The target was the bacterial small ribosomal subunit protein uS8.

Target sequence: MDKVANLLISIKNAYRSSKTPILVKTSKYKLEILKILKKYKYIIDFKKVEDSNVEIVLDTENRIDMPIKRDSKPGRRLYIRSKDIYLPRKGIIILSTSKGLKESREAKKEKIGGEKLFSIIE

Starting minibinder sequence: SRYLVKRVFKFLKKLFPKYSDKDIRKTAASVSDVIEILGPEGGVSDYREFILTAFQNFGIEISDKEMNEILDFVKKLLQ

Here is the predicted structure of the unmutated complex.
Amino acid sequence: MDKVANLLISIKNAYRSSKTPILVKTSKYKLEILKILKKYKYIIDFKKVEDSNVEIVLDTENRIDMPIKRDSKPGRRLYIRSKDIYLPRKGIIILSTSKGLKESREAKKEKIGGEKLFSIIE
Amino acid sequence: SRYLVKRVFKFLKKLFPKYSDKDIRKTAASVSDVIEILGPEGGVSDYREFILTAFQNFGIEISDKEMNEILDFVKKLLQ
């Protein structure tokens, strides 16, 4: 199963149905994504719980959707050099880099490129 | 996309005529999210799981036969 797709669909389904908190099987990669989503306030909080699960608290009172564009997929990877990174006026772009997951502004400041995983379009 | 949501809505409306347009639209939006995010490389079991969850979230009962019809529709959309 595509771990990025699994996490993103779980969050979007929960927002559309105003369900919070939600429980998702965790991985190191999913936890890195959740850290960025929390930093940019797309989720309120998350914490690891028993049986390799993470509990995710969503801001369902203020958000009805998390509008996501999935850029890189297992069968079609999209890589971007640091000098070609554009900074969105609104929203975020998540890159997978050799130094871990980075939002586009952080990656450009650090002059590091990577795989463009997904973006949230505001 | 808006086009995809319209295609999914029309299909689900035919399959579930007794449910309100409002509930079918919400369900169609969720199913469209699944299609856009999983894409053609998504597994059948993942599609089934997330589509079932979408229907459960909006209180629409779905049989195995109806689920299989939806999965066939999705397969054709992705070709």

Every structure below, and every gain, loss or lack of change, was computed rather than measured.

## Variant 1: positions 34, 41 and 50

With V34->R, E41->H and F50->Q introduced, the predicted verdict was a large impairment of binding against the parent, meaning the best design so far, here the starting one. In the parent, V34 in helix 2 grazed target I9, F50 in helix 3 lay against target N6 and I9, and the loop residue E41 hydrogen-bonded to the backbone of target G75. The variant could not be placed reliably. Surrounding a hydrophobic isoleucine with a charge and an amide may have been costly, but no replacement was tested alone.

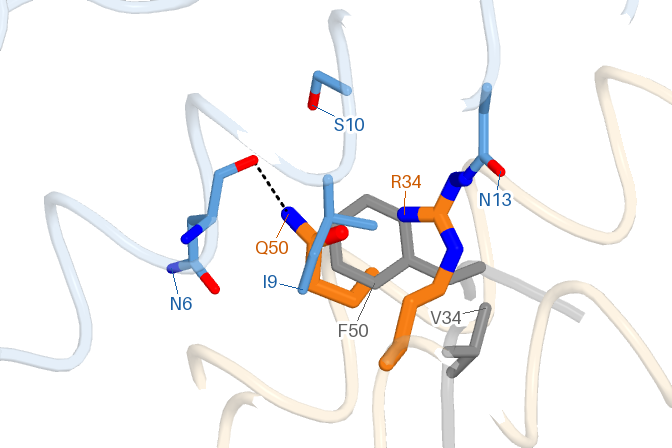
F50->Q and V34->R near target N6, I9, S10 and N13, with old side chains gray, new ones orange and target residues blue. In every panel, a dashed line is a polar contact in that particular model; only those that persist from model to model count as bonds in the text.

## Variant 2: positions 30, 41 and 57

With S30->L, E41->K and N57->Y in place, the modelled binder plausibly bound far worse, and its position on the target became uncertain. S30 in helix 2 had brushed target N13 and R16, while N57 in helix 3 had hydrogen-bonded to target S17 and rested against K19. Larger side chains may have fitted these polar sites poorly, though the charge reversal at 41 could also have contributed.

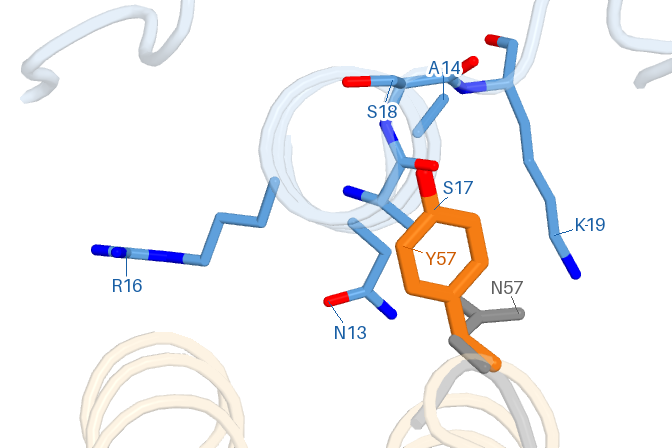
N57->Y near target R16, S17 and K19, with the variant laid onto the earlier design's pose.

## Variant 3: positions 41, 46 and 50

The model suggested that E41->K, D46->T and F50->A hindered recognition of the target. No dependable arrangement emerged. The replacements removed the acid that bonded to target G75, the helix 3 aspartate touching target M1, and the ring covering target N6 and I9. Alanine probably left that last patch exposed, but its share of the loss was unknown.

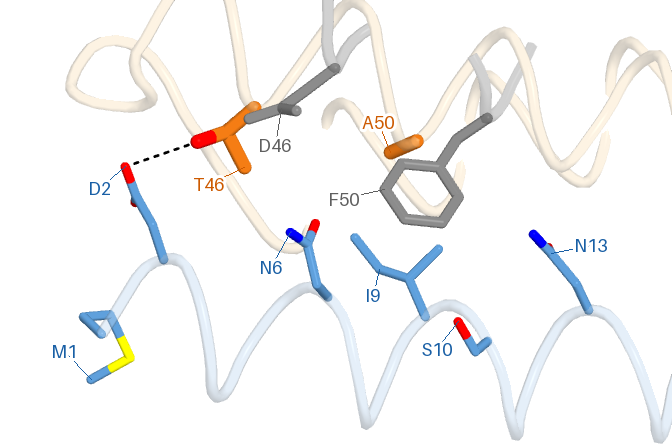
F50->A and D46->T near target M1, D2, N6 and I9.

## Variant 4: positions 29, 38, 41 and 58

When the binder carried A29->I, L38->D, E41->Q and F58->R, its predicted affinity fell, and the model settled on no clear complex. In helix 2, A29 had just reached target R16 and L38 had sat against target I9. F58 in helix 3 had covered target R16 and S17. An acid beside isoleucine and an arginine facing arginine were both plausible liabilities.

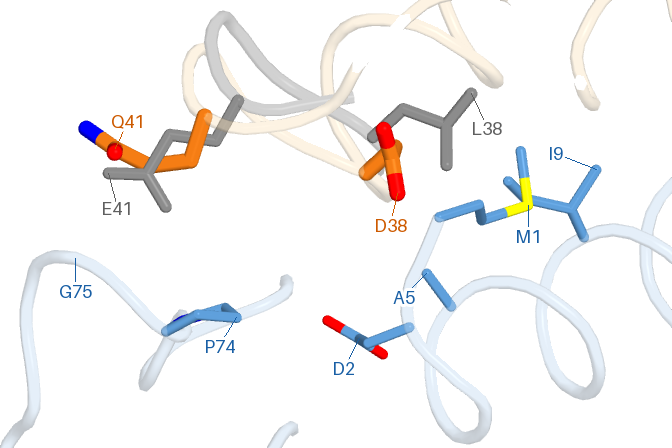
L38->D and E41->Q near target A5, I9, P74 and G75.

## Variant 5: positions 39, 41, 50 and 58

In this model, G39->D, E41->H, F50->L and F58->L left the binder about as good at binding as before. L50 kept target I9 but lost N6, L58 only skimmed target S17, and H41 gave up the bond to target G75. In the loop, D39 gained contact with target P74 and a backbone hydrogen bond to target D2, despite their like charges. Binder K26 and S30 also engaged target R16, and V34 took up the contact with target I9 that L38 lost. Gains may have offset losses, and the parent was retained.

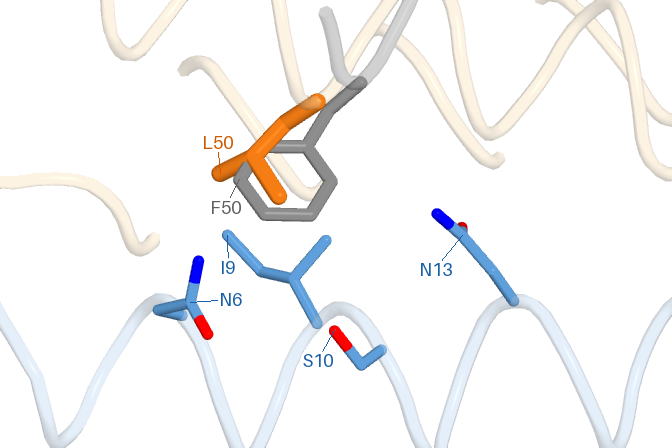
F50->L near target N6, I9, S10 and N13.

## Variant 6: positions 29, 33 and 46

Taken together, A29->W, D33->Y and D46->W appeared to disfavor predicted binding strongly. D33 in helix 2 had formed salt bridges with target K12 and R16, although it also lay near the acidic target D65. Tyrosine could not supply that charge, and tryptophans at 29 and 46 may have crowded target R16 and M1. With no trustworthy structure for the variant, these remained inferences.

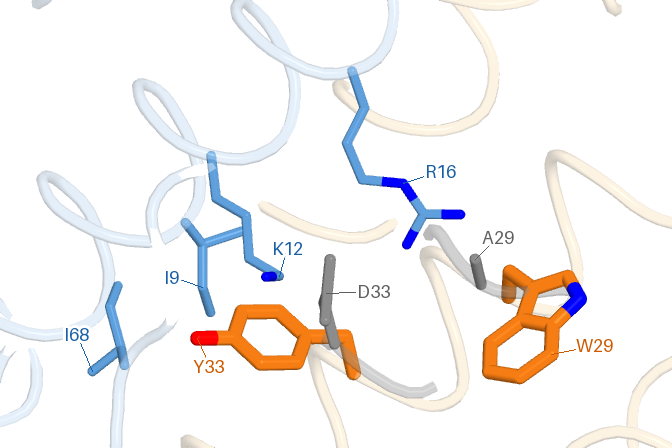
D33->Y and A29->W near target I9, K12, R16 and I68.

## Variant 7: position 41

With E41->Y introduced, the computed verdict for binding was essentially no change. The glutamate's hydrogen bond and contact with target G75 gave way to a tyrosine lying against target P74. Aromatic rings often sit well on proline, so this may have been an even trade. The parent kept E41, but the bond to G75 looked dispensable.

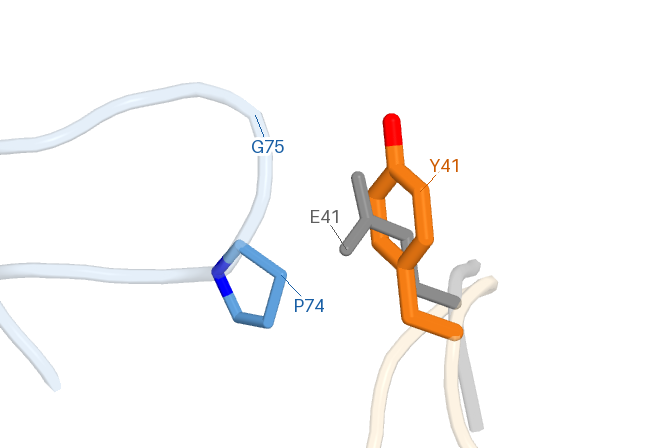
E41->Y near target P74 and G75.

## Variant 8: position 49

With E49->M in place, the modelled binder plausibly bound much the same, and the replacement was not kept. E49 in helix 3 had only grazed target M1, and methionine made similarly faint contact with target M1 and N6. Binder E41 lost its bond to target G75, again without evident cost. Position 49 seemed too peripheral for its chemistry to matter much.

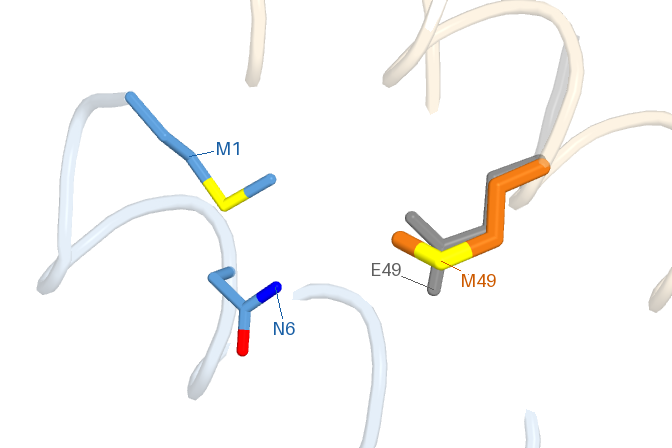
E49->M near target M1 and N6.

## Variant 9: position 50

The model suggested that F50->H greatly enhanced recognition of the target. Histidine preserved the contacts with target N6 and I9 and added a hydrogen bond to N6. A polar ring probably suited this mixed patch, covering the isoleucine while pairing with the amide, which phenylalanine and leucine could not do.

Nearby, binder V34 settled against target I9 and E41 against target P74, while I37 lost target K12 but gained a backbone hydrogen bond to target R70. This variant became the parent.

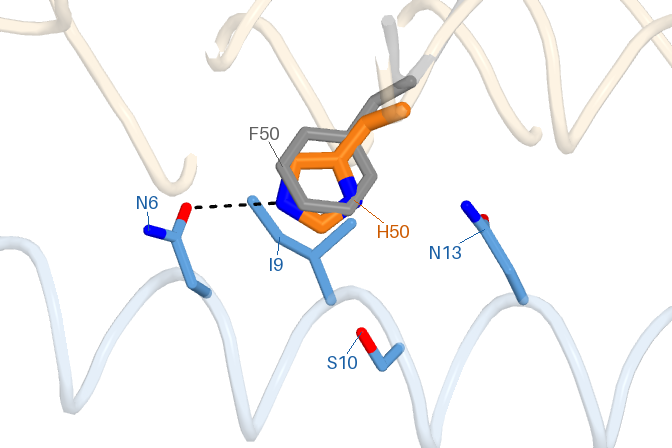
F50->H near target N6, I9, S10 and N13.

## Variant 10: position 46

When the binder carried D46->E, its predicted affinity dropped. In the new parent, D46 hydrogen-bonded to target N6 and lay close to the like charge of target D2. Glutamate kept the bond and escaped that proximity, so the contacts did not explain the loss. The parent was unchanged.

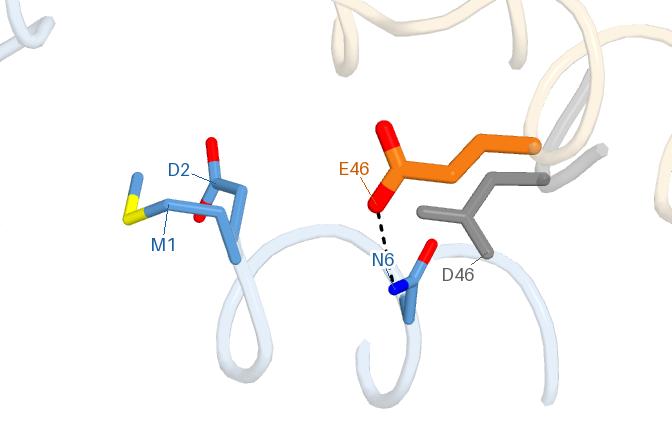
D46->E near target M1, D2 and N6.

## Variant 11: position 49

In this model, E49->M, now tried alongside H50, left the binder no better or worse at binding. Neither side chain made lasting contact with the target, consistent with a position outside the working interface. The parent kept E49.

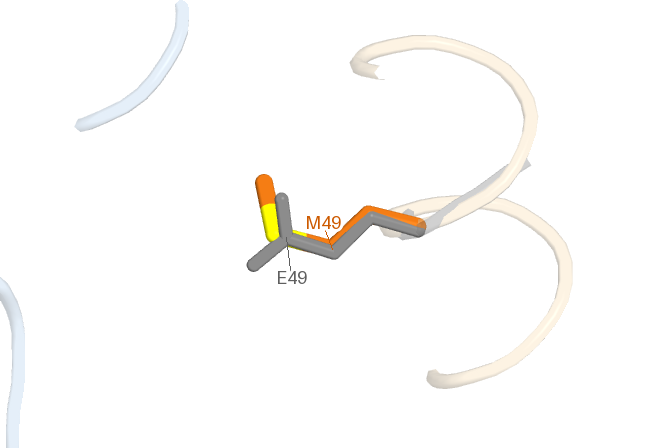
E49->M, with no target residue close enough to be drawn.

## Variant 12: position 57

Taken on its own, N57->Q appeared to disfavor predicted binding sharply. Glutamine touched target N13 and S17 but lost the hydrogen bond to S17 and the contact with target K19. A new bond from binder S30 to target R16 did not compensate. Both side chains end in an amide, so the extra methylene probably carried that group past the position S17 required.

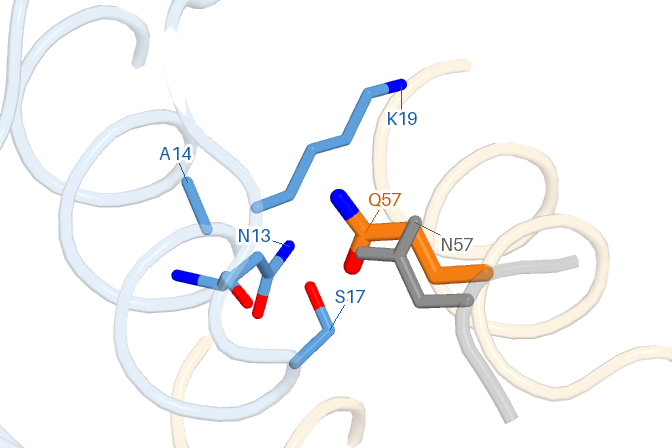
N57->Q near target N13, A14, S17 and K19.

## Variant 13: positions 34, 43 and 46

With V34->T, G43->E and D46->E introduced, the predicted verdict for binding was improvement, and all three were carried forward. T34 maintained valine's contact with target I9, while the loop position 43 stayed clear of the target. E46 kept the bond to target N6, fitted against that residue and formed a salt bridge with target K3. Binder A29 also closed on target R16, and S30 hydrogen-bonded to target N13 and R16.

Since D46->E alone had fared worse, any benefit from its longer reach seemed to depend on the accompanying replacements.

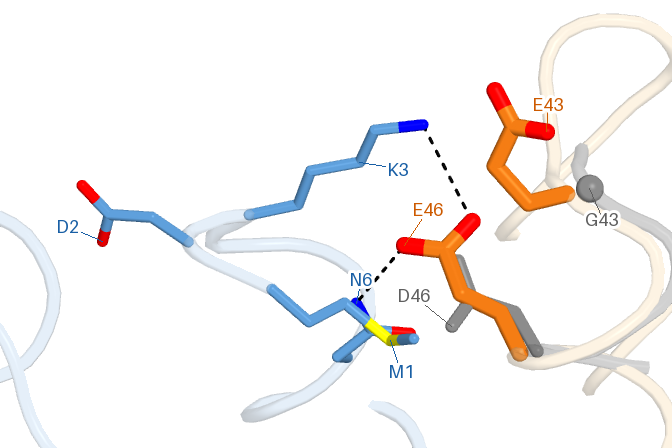
D46->E and G43->E near target M1, D2, K3 and N6.

## Variant 14: positions 29, 30 and 46

With A29->P, S30->T and E46->V in place, the modelled binder plausibly bound worse. P29 and T30 both touched target R16, but the serine's hydrogen bonds to target N13 and R16 were gone. V46 met only target M1, giving up the salt bridge to K3 and the bond to N6. The lost polar contacts, or proline straining helix 2, could have accounted for the decline.

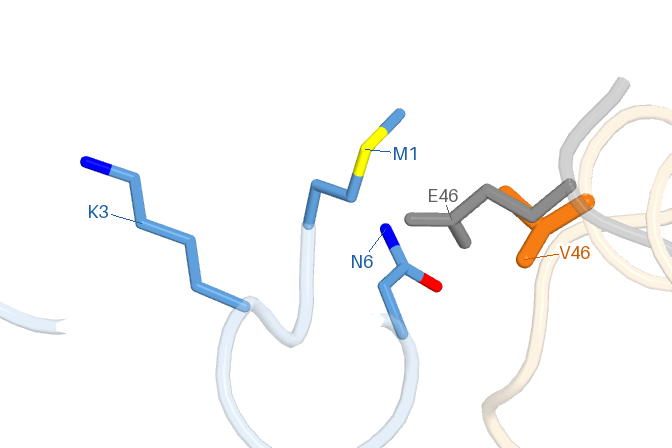
E46->V near target M1, K3 and N6.

## Variant 15: positions 25, 26, 43 and 49

The model suggested that R25->Y, K26->R, E43->W and E49->M enhanced recognition of the target, and this variant became the parent. In helix 2, K26 had only skimmed target R16, whereas arginine hydrogen-bonded to its backbone. W43 reached target M1, offering a broad nonpolar face to the methionine. Y25 and M49, like their predecessors, made no stable contact.

Binder E36 gained a backbone hydrogen bond to target K73, and E46 bonded to the backbone of target D2. Meanwhile S30 lost its bonds to target N13 and R16, and I37 its bond to target R70. No single replacement could be credited.

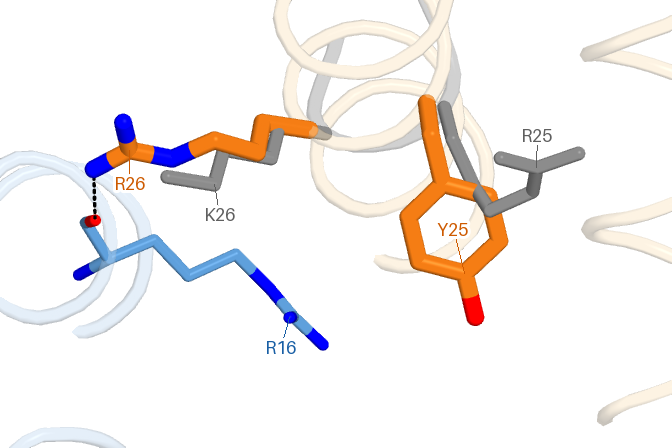
K26->R and R25->Y near target R16.

## Variant 16: positions 26, 30, 46 and 58

When the binder carried R26->Y, S30->P, E46->K and F58->E, its predicted affinity fell steeply, and no credible complex was obtained. The replacements removed the arginine bonded to target R16, the acid bonded to target D2 and N6, and the ring over target R16 and S17. They also put proline within helix 2. Any of these could have contributed.

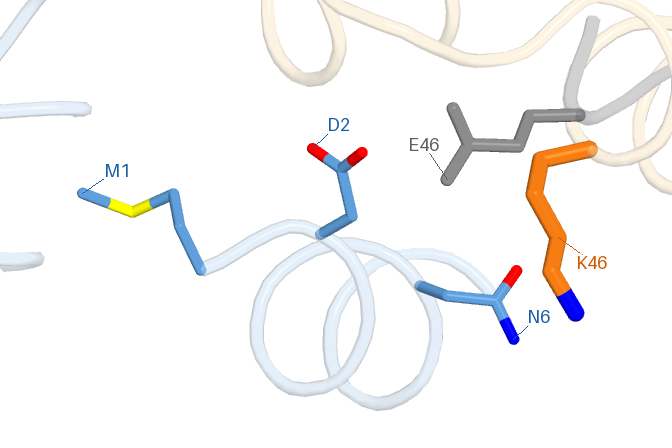
E46->K near target M1, D2 and N6.

## Variant 17: position 26

In this model, the reversion R26->K left binding about where it was. Lysine lost the bond to the backbone of target R16 and made only glancing contact, while binder S30 regained a hydrogen bond to that residue. The parent kept R26, but arginine was unlikely to have driven the gain in variant 15 by itself.

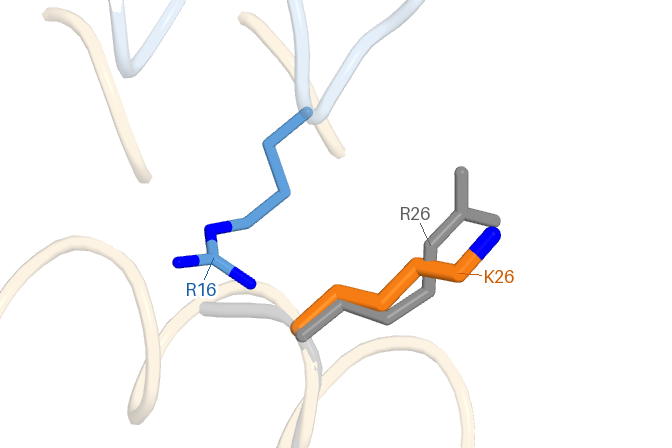
R26->K near target R16.

## Variant 18: positions 37, 57 and 58

Taken together, I37->F, N57->S and F58->T appeared to disfavor predicted binding heavily. I37 in helix 2 had nestled against target A5, I9 and R70. Phenylalanine lost A5 but added target L8, K12 and I68, plus a backbone bond to R70. However, S57 scarcely reached target S17, T58 left the interface, and the bonds from binder E36 to target K73 and from E46 to target D2 disappeared. Given variant 12, the lost hydrogen bond to S17 was a likely contributor, and the effect of F37 itself remained unresolved.

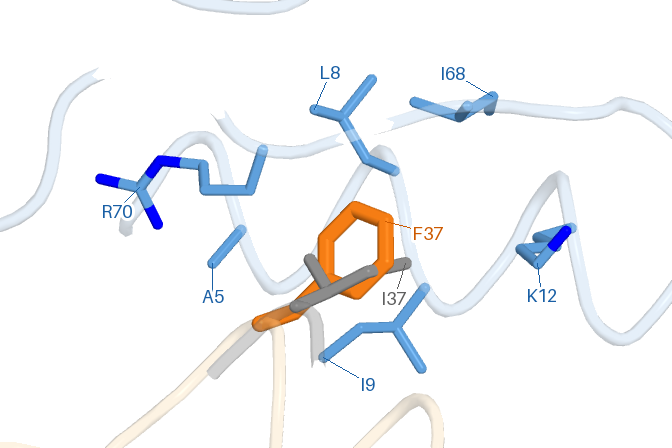
I37->F near target A5, L8, I9, K12, I68 and R70.

## Variant 19: positions 26, 30 and 33

With R26->N, S30->K and D33->E introduced, the predicted verdict was severe impairment of binding, and the binder's placement became unreliable. All three positions had faced target R16. Lysine at 30 may have crowded or repelled that arginine. E33 retained the negative charge, but its length may have disturbed the salt bridges to target K12 and R16. These possibilities could not be separated.

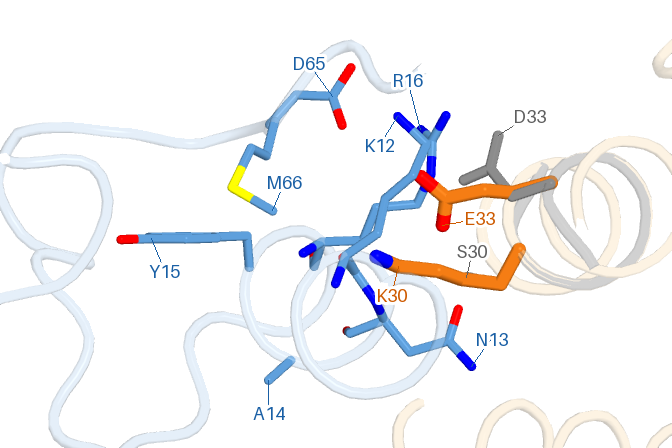
D33->E and S30->K near target K12, N13, R16 and D65, with the variant laid onto the earlier design's pose.

## The best design and the target's preferences

Variant 15 was the best overall, with a confidently modelled interface and far better predicted binding than the start. It carried R25->Y, K26->R, V34->T, G43->W, D46->E, E49->M and F50->H.

Final sequence: SRYLVKRVFKFLKKLFPKYSDKDIYRTAASVSDTIEILGPEGWVSEYRMHILTAFQNFGIEISDKEMNEILDFVKKLLQ

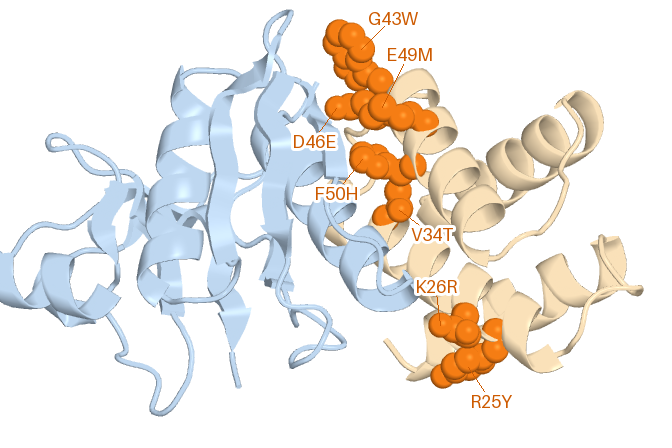
The final complex, with the target pale blue, the binder pale orange and side chains that differ from the start shown as orange spheres.

The clearest preferences lay in binder helix 3. The predictions favored histidine at 50, covering target I9 while hydrogen-bonding to target N6, and asparagine at 57, whose length suited target S17. Single replacements supported both.

The remaining preferences rested on contacts and combined replacements. Binder T34, I37 and L38 supplied compact, largely nonpolar surfaces around target I9. D33 provided a short acid for target K12 and R16, flanked by small residues at 29 and 30, while F58 covered target R16 and S17. At the target's N terminus, the predictions favored W43 against M1 and an acid at 46 bonding to N6, with glutamate succeeding only alongside other changes. Binder positions 26, 41 and 49 tolerated the replacements tried there singly.

Above all, the predictions argued against lengthening N57. More tentatively, they disfavored charges beside target I9, bulky or positive residues at binder positions 29 and 30, proline in helix 2, and removal of the acids at 33 and 46.